The target is ribonuclease P protein component 1 from a Euryarchaeota archaeon.

Target sequence: MSDIINLPWLSHEISITDSSDPGLIGISGKVINETRRTIEVRTRSSEIIIPKDIVTFTINSEREIVGSSVTQRPEDRIGRRYH

Starting nanobody, numbered sequentially along the chain: QVQLQESGGGLVAAGGSLRLSCAASGNISNILFEGWYRQAPGKERELVASITVGGRINYADSVKGRFTISRDNAKNTVYLAMASLKPEDTAVYYCAAVLFSGRAYIINDVDQIDYWGQGTQVTVSS

In silico complex, binder last:
């Protein structure tokens, strides 16, 4: 249970580090929901729905996550076992 | 192409109730956000209530506690249950939808709405 990819992201800080939509780069806030294809983020000024497959991001300033590699439902991502 | 078909508007006495429906059809598999907006004469169109694909709901402060948005995914229909109606709720009510695309969407940004319904008049008499 050590990899951020296999942990819940809800209520944690997200930061967008790269995107095909350049207006998203540098956006940060709290994760308020997640679906198979999206992350919903509360910033200081707004709530944003972000497609996972157009961003690279961090959770709690941990390692970068390529969003297109995590396009599964949160219940299918959380709790994956290491072998 | 998505089509939004609204129903349920009408004339109602103050304190009364109405239920609006918005049925979505067409290429609806990628709906990201649905909501209800309203526009009174001489006013800008404003958010009333919205629901995201993830199920998060937002209400305008002026309708909290009186209006309830819900979604029936099997029917692709969004409802607005309006109770304790006031004359200031008189407006044309519009259903709105945003589709999933290669961009982010700022929730409640009226300029980012992809599809609008035709509008349904709600008139609350004093």

All structures and binding effects described here are computed predictions, not measurements.

## Round 1

What happens when the binder takes N30R in CDR1, T52V in CDR2 and I107A in CDR3?

It ranks far worse than its parent, the starting design. In the parent, N30 and T52 hydrogen-bond to target R37 and E40 respectively, and I107 rests on target E47 and I49. The variant cannot be placed reliably, so charge repulsion, a missing hydroxyl and reduced packing are only possible causes.

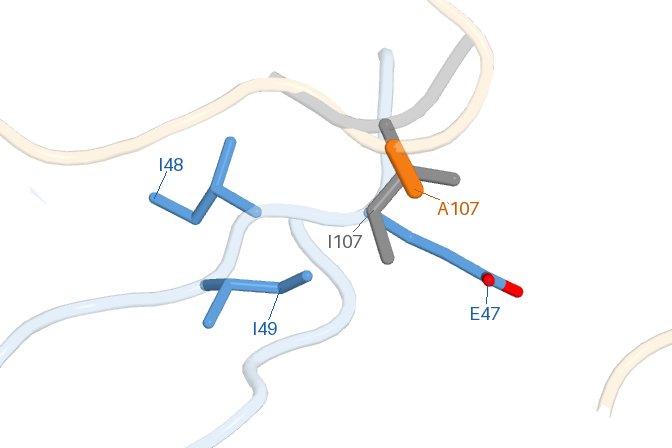
I107A is shown near target E47, I48 and I49, with the old side chain gray, the new one orange and target residues blue. Throughout, dashed lines are the polar contacts of just the one model drawn; the text goes by what most predictions agree on, which may be fewer bonds.

## Round 2

How do the CDR3 swaps F100L and G102K fare?

The ranking hardly moves, and the parent stays. L100 keeps phenylalanine's packing against target R37 and P51 but loses T38. Where glycine only grazes target I54, K102 packs against it and forms a salt bridge with target D53. Losses, including binder A104's contact with target I50, may offset these gains.

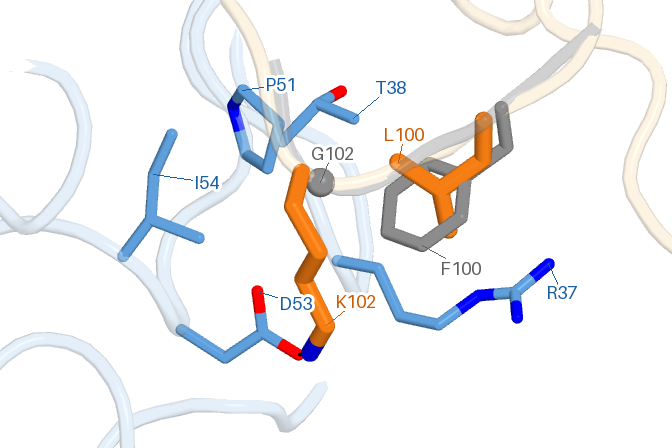
F100L and G102K appear with target R37, T38, P51, D53 and I54.

## Round 3

What follows from F100E, Y105F and I107H, all in CDR3?

The variant is predicted to bind worse. E100 trades packing for a salt bridge with target R37, but sits near the like charge of target D53. Binder positions 105 and 107 keep their backbone hydrogen bonds to the target strand, yet H107 no longer packs against target I49. Either repulsion or lost nonpolar contact could be responsible.

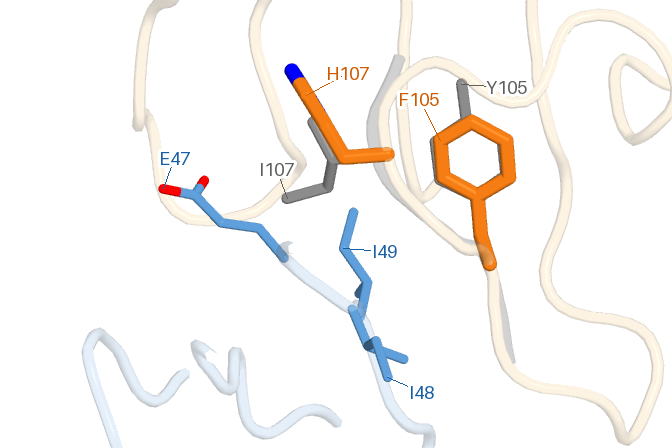
I107H and Y105F are drawn beside target E47, I48 and I49.

## Round 4

How does T52K in CDR2 combine with Y105I in CDR3?

The pair ranks lower, and its binding geometry is uncertain. Lysine might seem to suit target E40, but may be too long for the spot where threonine meets target E40 and I49. Y105 bonds to target I49 through its backbone, though its swap could still contribute.

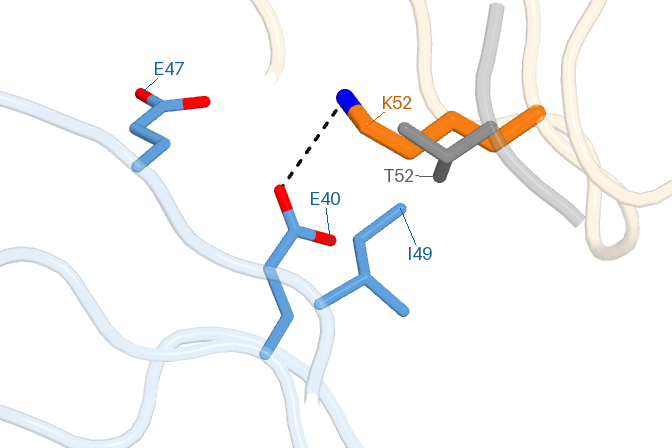
T52K is shown with target E40, E47 and I49.

## Round 5

What do L32F in CDR1 and I107N in CDR3 do?

Together they are predicted to diminish binding. Binder F32 touches target I49 as leucine does. N107 keeps the backbone bond to target E47 but gives up packing against E47 and I49. New contacts elsewhere apparently fail to compensate, suggesting that position 107 favors a nonpolar side chain.

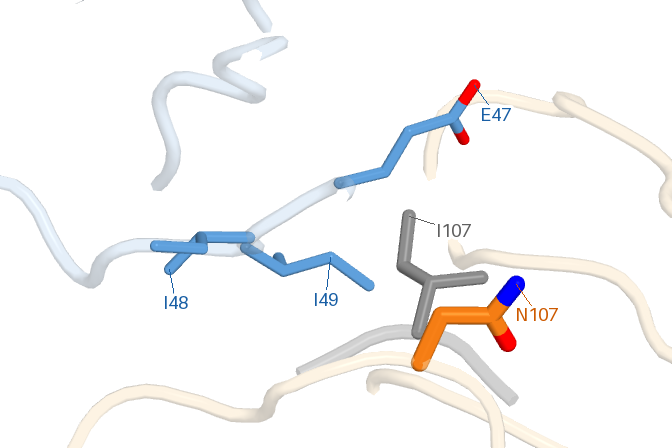
I107N appears alongside target E47, I48 and I49.

## Round 6

What if CDR2 takes G54D and R56D while CDR3 takes G102L?

The design ranks far worse, with no dependable model of the complex. The parent's G54 backbone bonds to target N33, and R56 forms a salt bridge with target E47. The aspartates probably replace that attraction with repulsion near target E40 and E47.

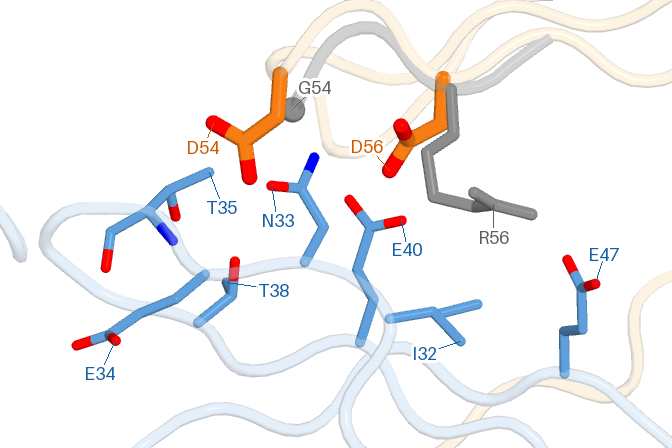
R56D and G54D are overlaid on the parent's pose near target I32, N33, E40 and E47.

## Round 7

How does CDR2 respond to T52P with R56K?

Predicted binding is far worse, and the binder's placement is unresolved. Lysine retains the charge that pairs with target E47, though not arginine's shape. Proline removes the hydroxyl that bonds to target E40 and may distort the loop. Neither swap can be blamed alone.

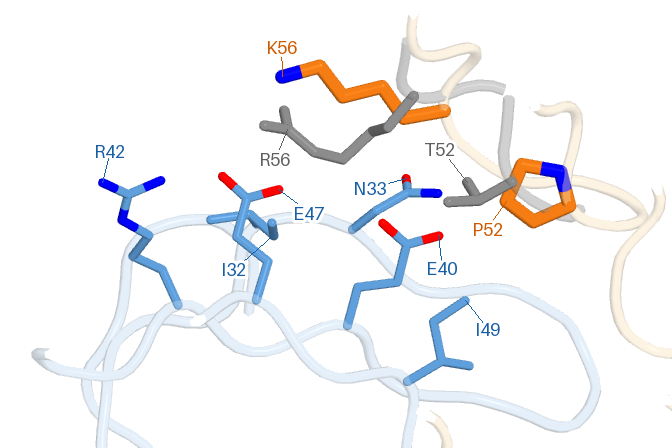
R56K and T52P are shown among target I32, N33, E40, R42, E47 and I49.

## Round 8

Where do N30D in CDR1 and G54T in CDR2 leave the design?

It ranks about level with the parent, which is retained. D30 turns a hydrogen bond with target R37 into a salt bridge, and T54 both bonds to and packs against target N33. However, binder T52 loses target E40 and binder L32 loses target I49, plausibly cancelling the benefit.

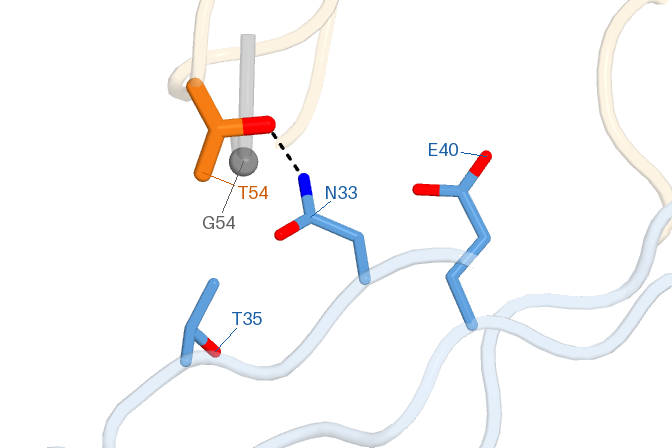
G54T is drawn with target N33, T35 and E40.

## Round 9

What comes of T52F and G54D in CDR2?

They are predicted to destabilize the complex, and no reliable arrangement emerges. Phenylalanine cannot reproduce threonine's hydrogen bond to target E40, while aspartate brings negative charge near that same glutamate. Crowding and repulsion are both plausible.

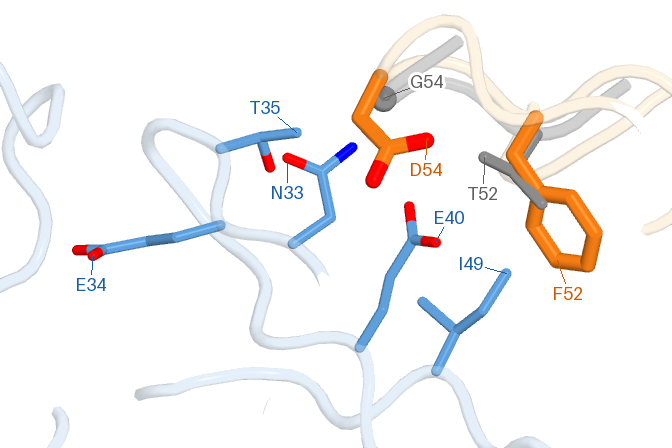
T52F and G54D are laid onto the parent's pose beside target N33, E40 and I49.

## Round 10

How do G102I, A104F and I106R in CDR3 compare with the parent?

They rank worse, leaving the new contacts uncertain. In the parent, A104 lies against target L24 and I50, and I106 against target I48. This nonpolar patch may not readily accept a bulky ring or a charge.

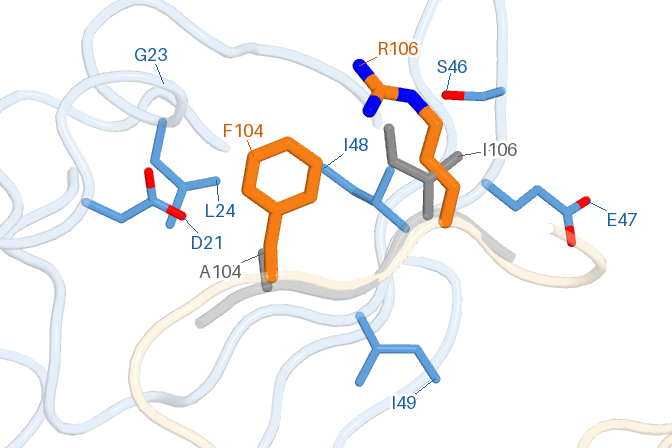
A104F and I106R appear near target D21, L24, S46 and I48.

## Round 11

What is the effect of F100I, G102N and I107V in CDR3?

This design ranks higher and becomes the parent. I100 still packs against target R37 and P51, though not T38, while N102 only brushes target D21 and I54. V107 preserves isoleucine's backbone bond and packing and adds target I48. Valine may fit the strand better, but its contribution is not isolated.

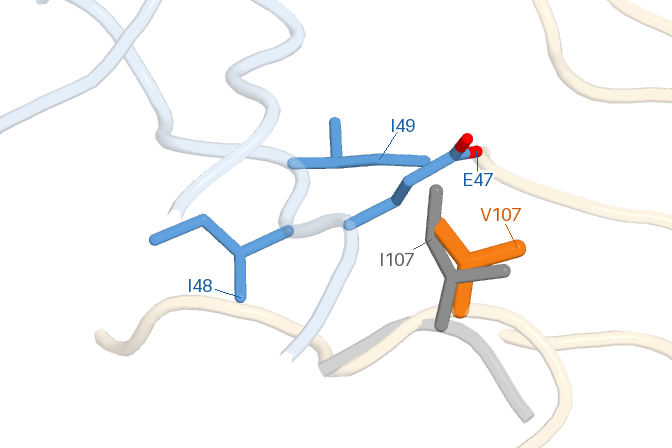
I107V is shown against target E47, I48 and I49.

## Round 12

What do the neighboring CDR1 swaps L32I and F33L change?

They are predicted to boost binding, and both carry forward. Binder I32 maintains leucine's contact with target I49, and L33 now joins it, whereas F33 has no consistent contact. Fuller burial of this hydrophobic target side chain is a reasonable explanation.

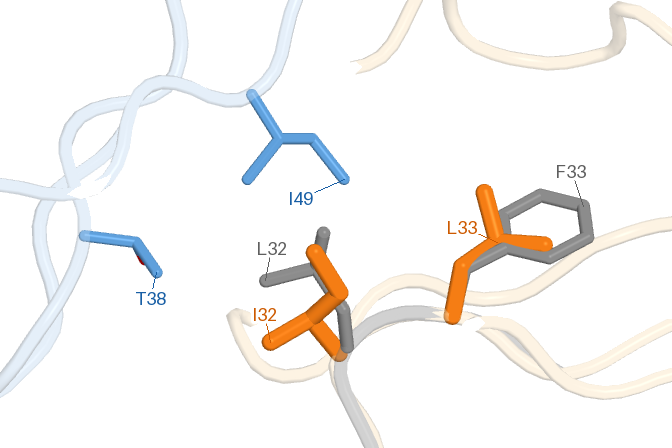
L32I and F33L are drawn with target T38 and I49.

## Round 13

How do N30K and I32L in CDR1 fare with R56N in CDR2?

The combination ranks lower. K30 loses the hydrogen bond to target R37, a like charge. N56 bonds to target E40 but gives up the salt bridge with target E47 and packing against target I32. Those losses may explain the drop, although the reversion to binder L32, still touching target I49, could contribute.

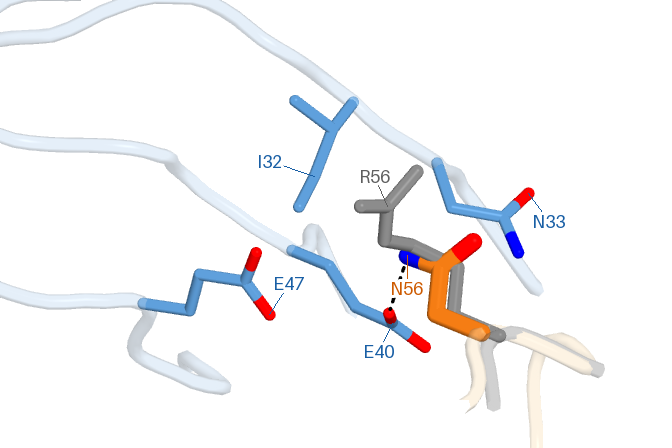
R56N appears with target I32, N33, E40 and E47.

## Round 14

What about G54S in CDR2 with I106T in CDR3?

Predicted binding is essentially unchanged, so neither is kept. S54 adds side-chain hydrogen bonds to target N33 and E40, while binder V107 loses target I48. Position 106 only skims the target with either residue. The new bonds may do little more than replace bonds to water.

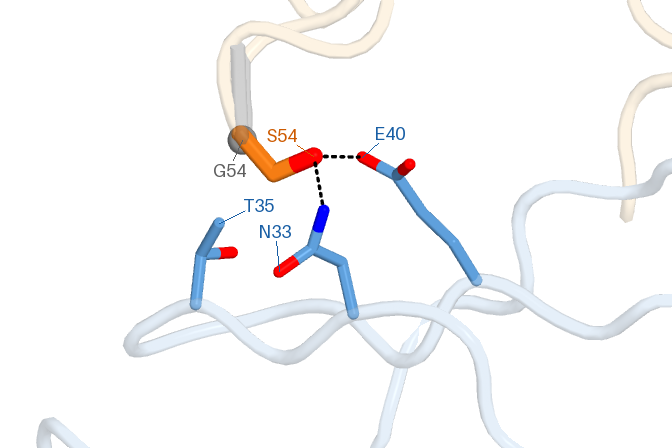
G54S is shown beside target N33, T35 and E40.

## Round 15

Do N58Y in CDR2 and A104M and I106L in CDR3 shift the ranking?

It stays about the same, and the parent stands. Y58 bonds to and packs against target E47, which asparagine hardly reaches. M104 keeps target L24, exchanges target I50 for I48 and makes a backbone bond to target D21. L106 remains peripheral. The added contacts bring no clear predicted advantage.

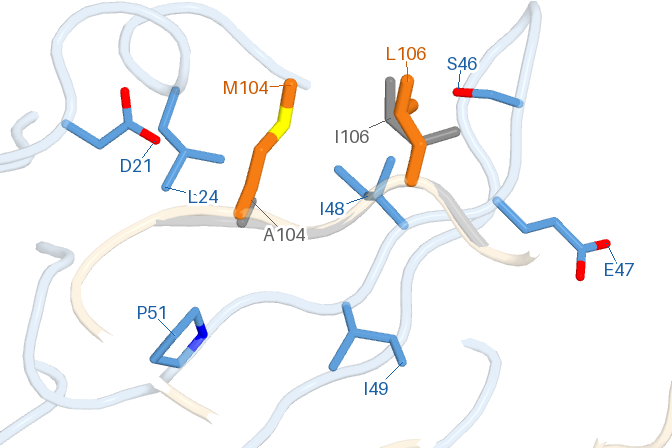
A104M and I106L are drawn near target D21, L24, E47 and I48.

## Round 16

What results from L33Y in CDR1 with N102D and Q112L in CDR3?

The variant is predicted to bind better and becomes the parent. Y33 has less contact with target I49 than leucine, D102 stays at the fringe, and position 112 makes no steady contact before or after. These contacts do not explain the gain. It may be indirect, since binder S29 gains a backbone bond to target R37 and binder R103 settles against target D21.

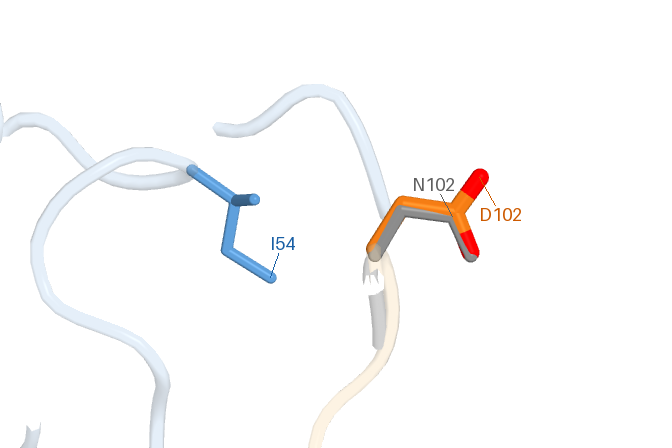
N102D is shown with target I54.

## Round 17

How do S29N and N30T in CDR1 perform with I100V in CDR3?

They rank worse. Binder positions 29 and 30 lose their hydrogen bonds to target R37, and the shorter V100 keeps target P51 but not R37. Binder R103 and A104 also lose contacts with target D21. Releasing R37 is a likely cause, shared among the swaps.

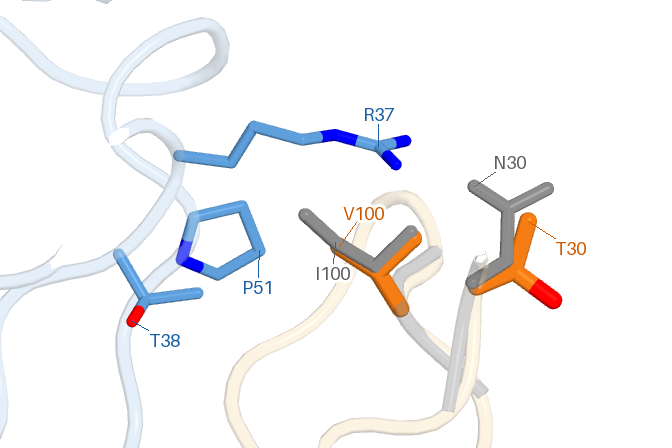
I100V and N30T appear beside target R37, T38 and P51.

## Round 18

What happens with N30I in CDR1 and G54R and R56Y in CDR2?

The design ranks far lower and cannot be positioned with confidence. Isoleucine lacks the amide that bonds to target R37, and tyrosine lacks the charge that pairs with target E47. Arginine may also crowd the site where G54's backbone meets target N33 and E40.

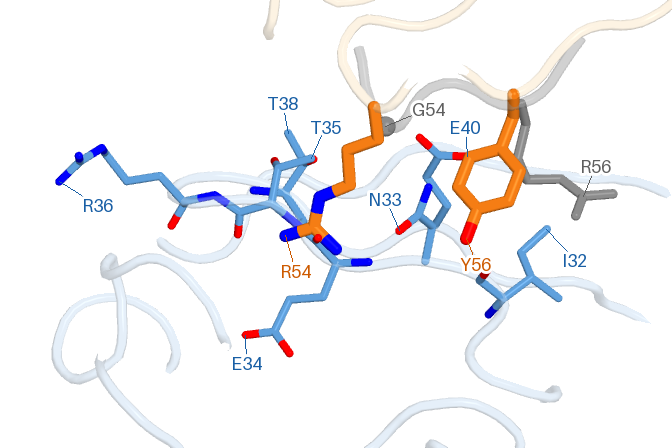
R56Y and G54R are overlaid on the parent's pose near target I32, N33, T35 and E40.

## The resulting design

The best design comes from round 16 and ranks far better than the start, with a confidently predicted interface. It carries L32I, F33Y, F100I, G102D, I107V and Q112L.

Final sequence: QVQLQESGGGLVAAGGSLRLSCAASGNISNIIYEGWYRQAPGKERELVASITVGGRINYADSVKGRFTISRDNAKNTVYLAMASLKPEDTAVYYCAAVLISDRAYIVNDVDLIDYWGQGTQVTVSS

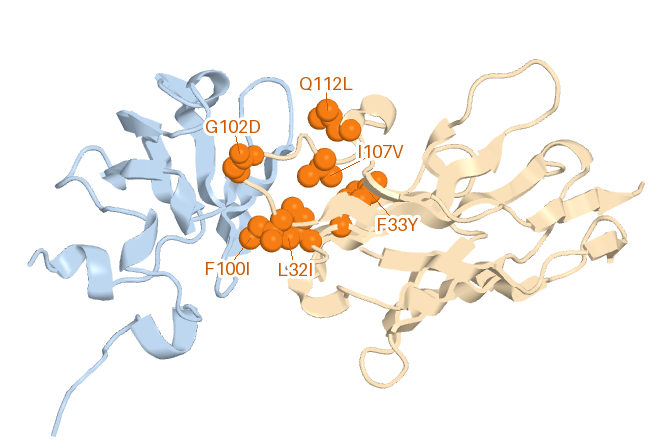
The final complex shows the target in pale blue and the binder in pale orange, with side chains that differ from the start as orange spheres.

## What the target wants

The predictions favor a CDR3 whose backbone at positions 105 and 107 pairs with target I49 and E47. Compact nonpolar side chains surround this pairing: binder V107 and I32 against target I49, and A104 against target L24 and I50. Target R37 is best served by a hydrogen-bond partner at binder position 30 and a hydrophobic residue such as isoleucine at 100. In CDR2, the favored set is T52 for target E40, a small uncharged residue at 54 for target N33, and R56 for target E47.

Because every swap comes in a combination, the cautions are inferences. The predictions disfavor designs that replace binder T52 or R56, put a positive charge at 30 or either charge at 54, or make 107 polar or as small as alanine.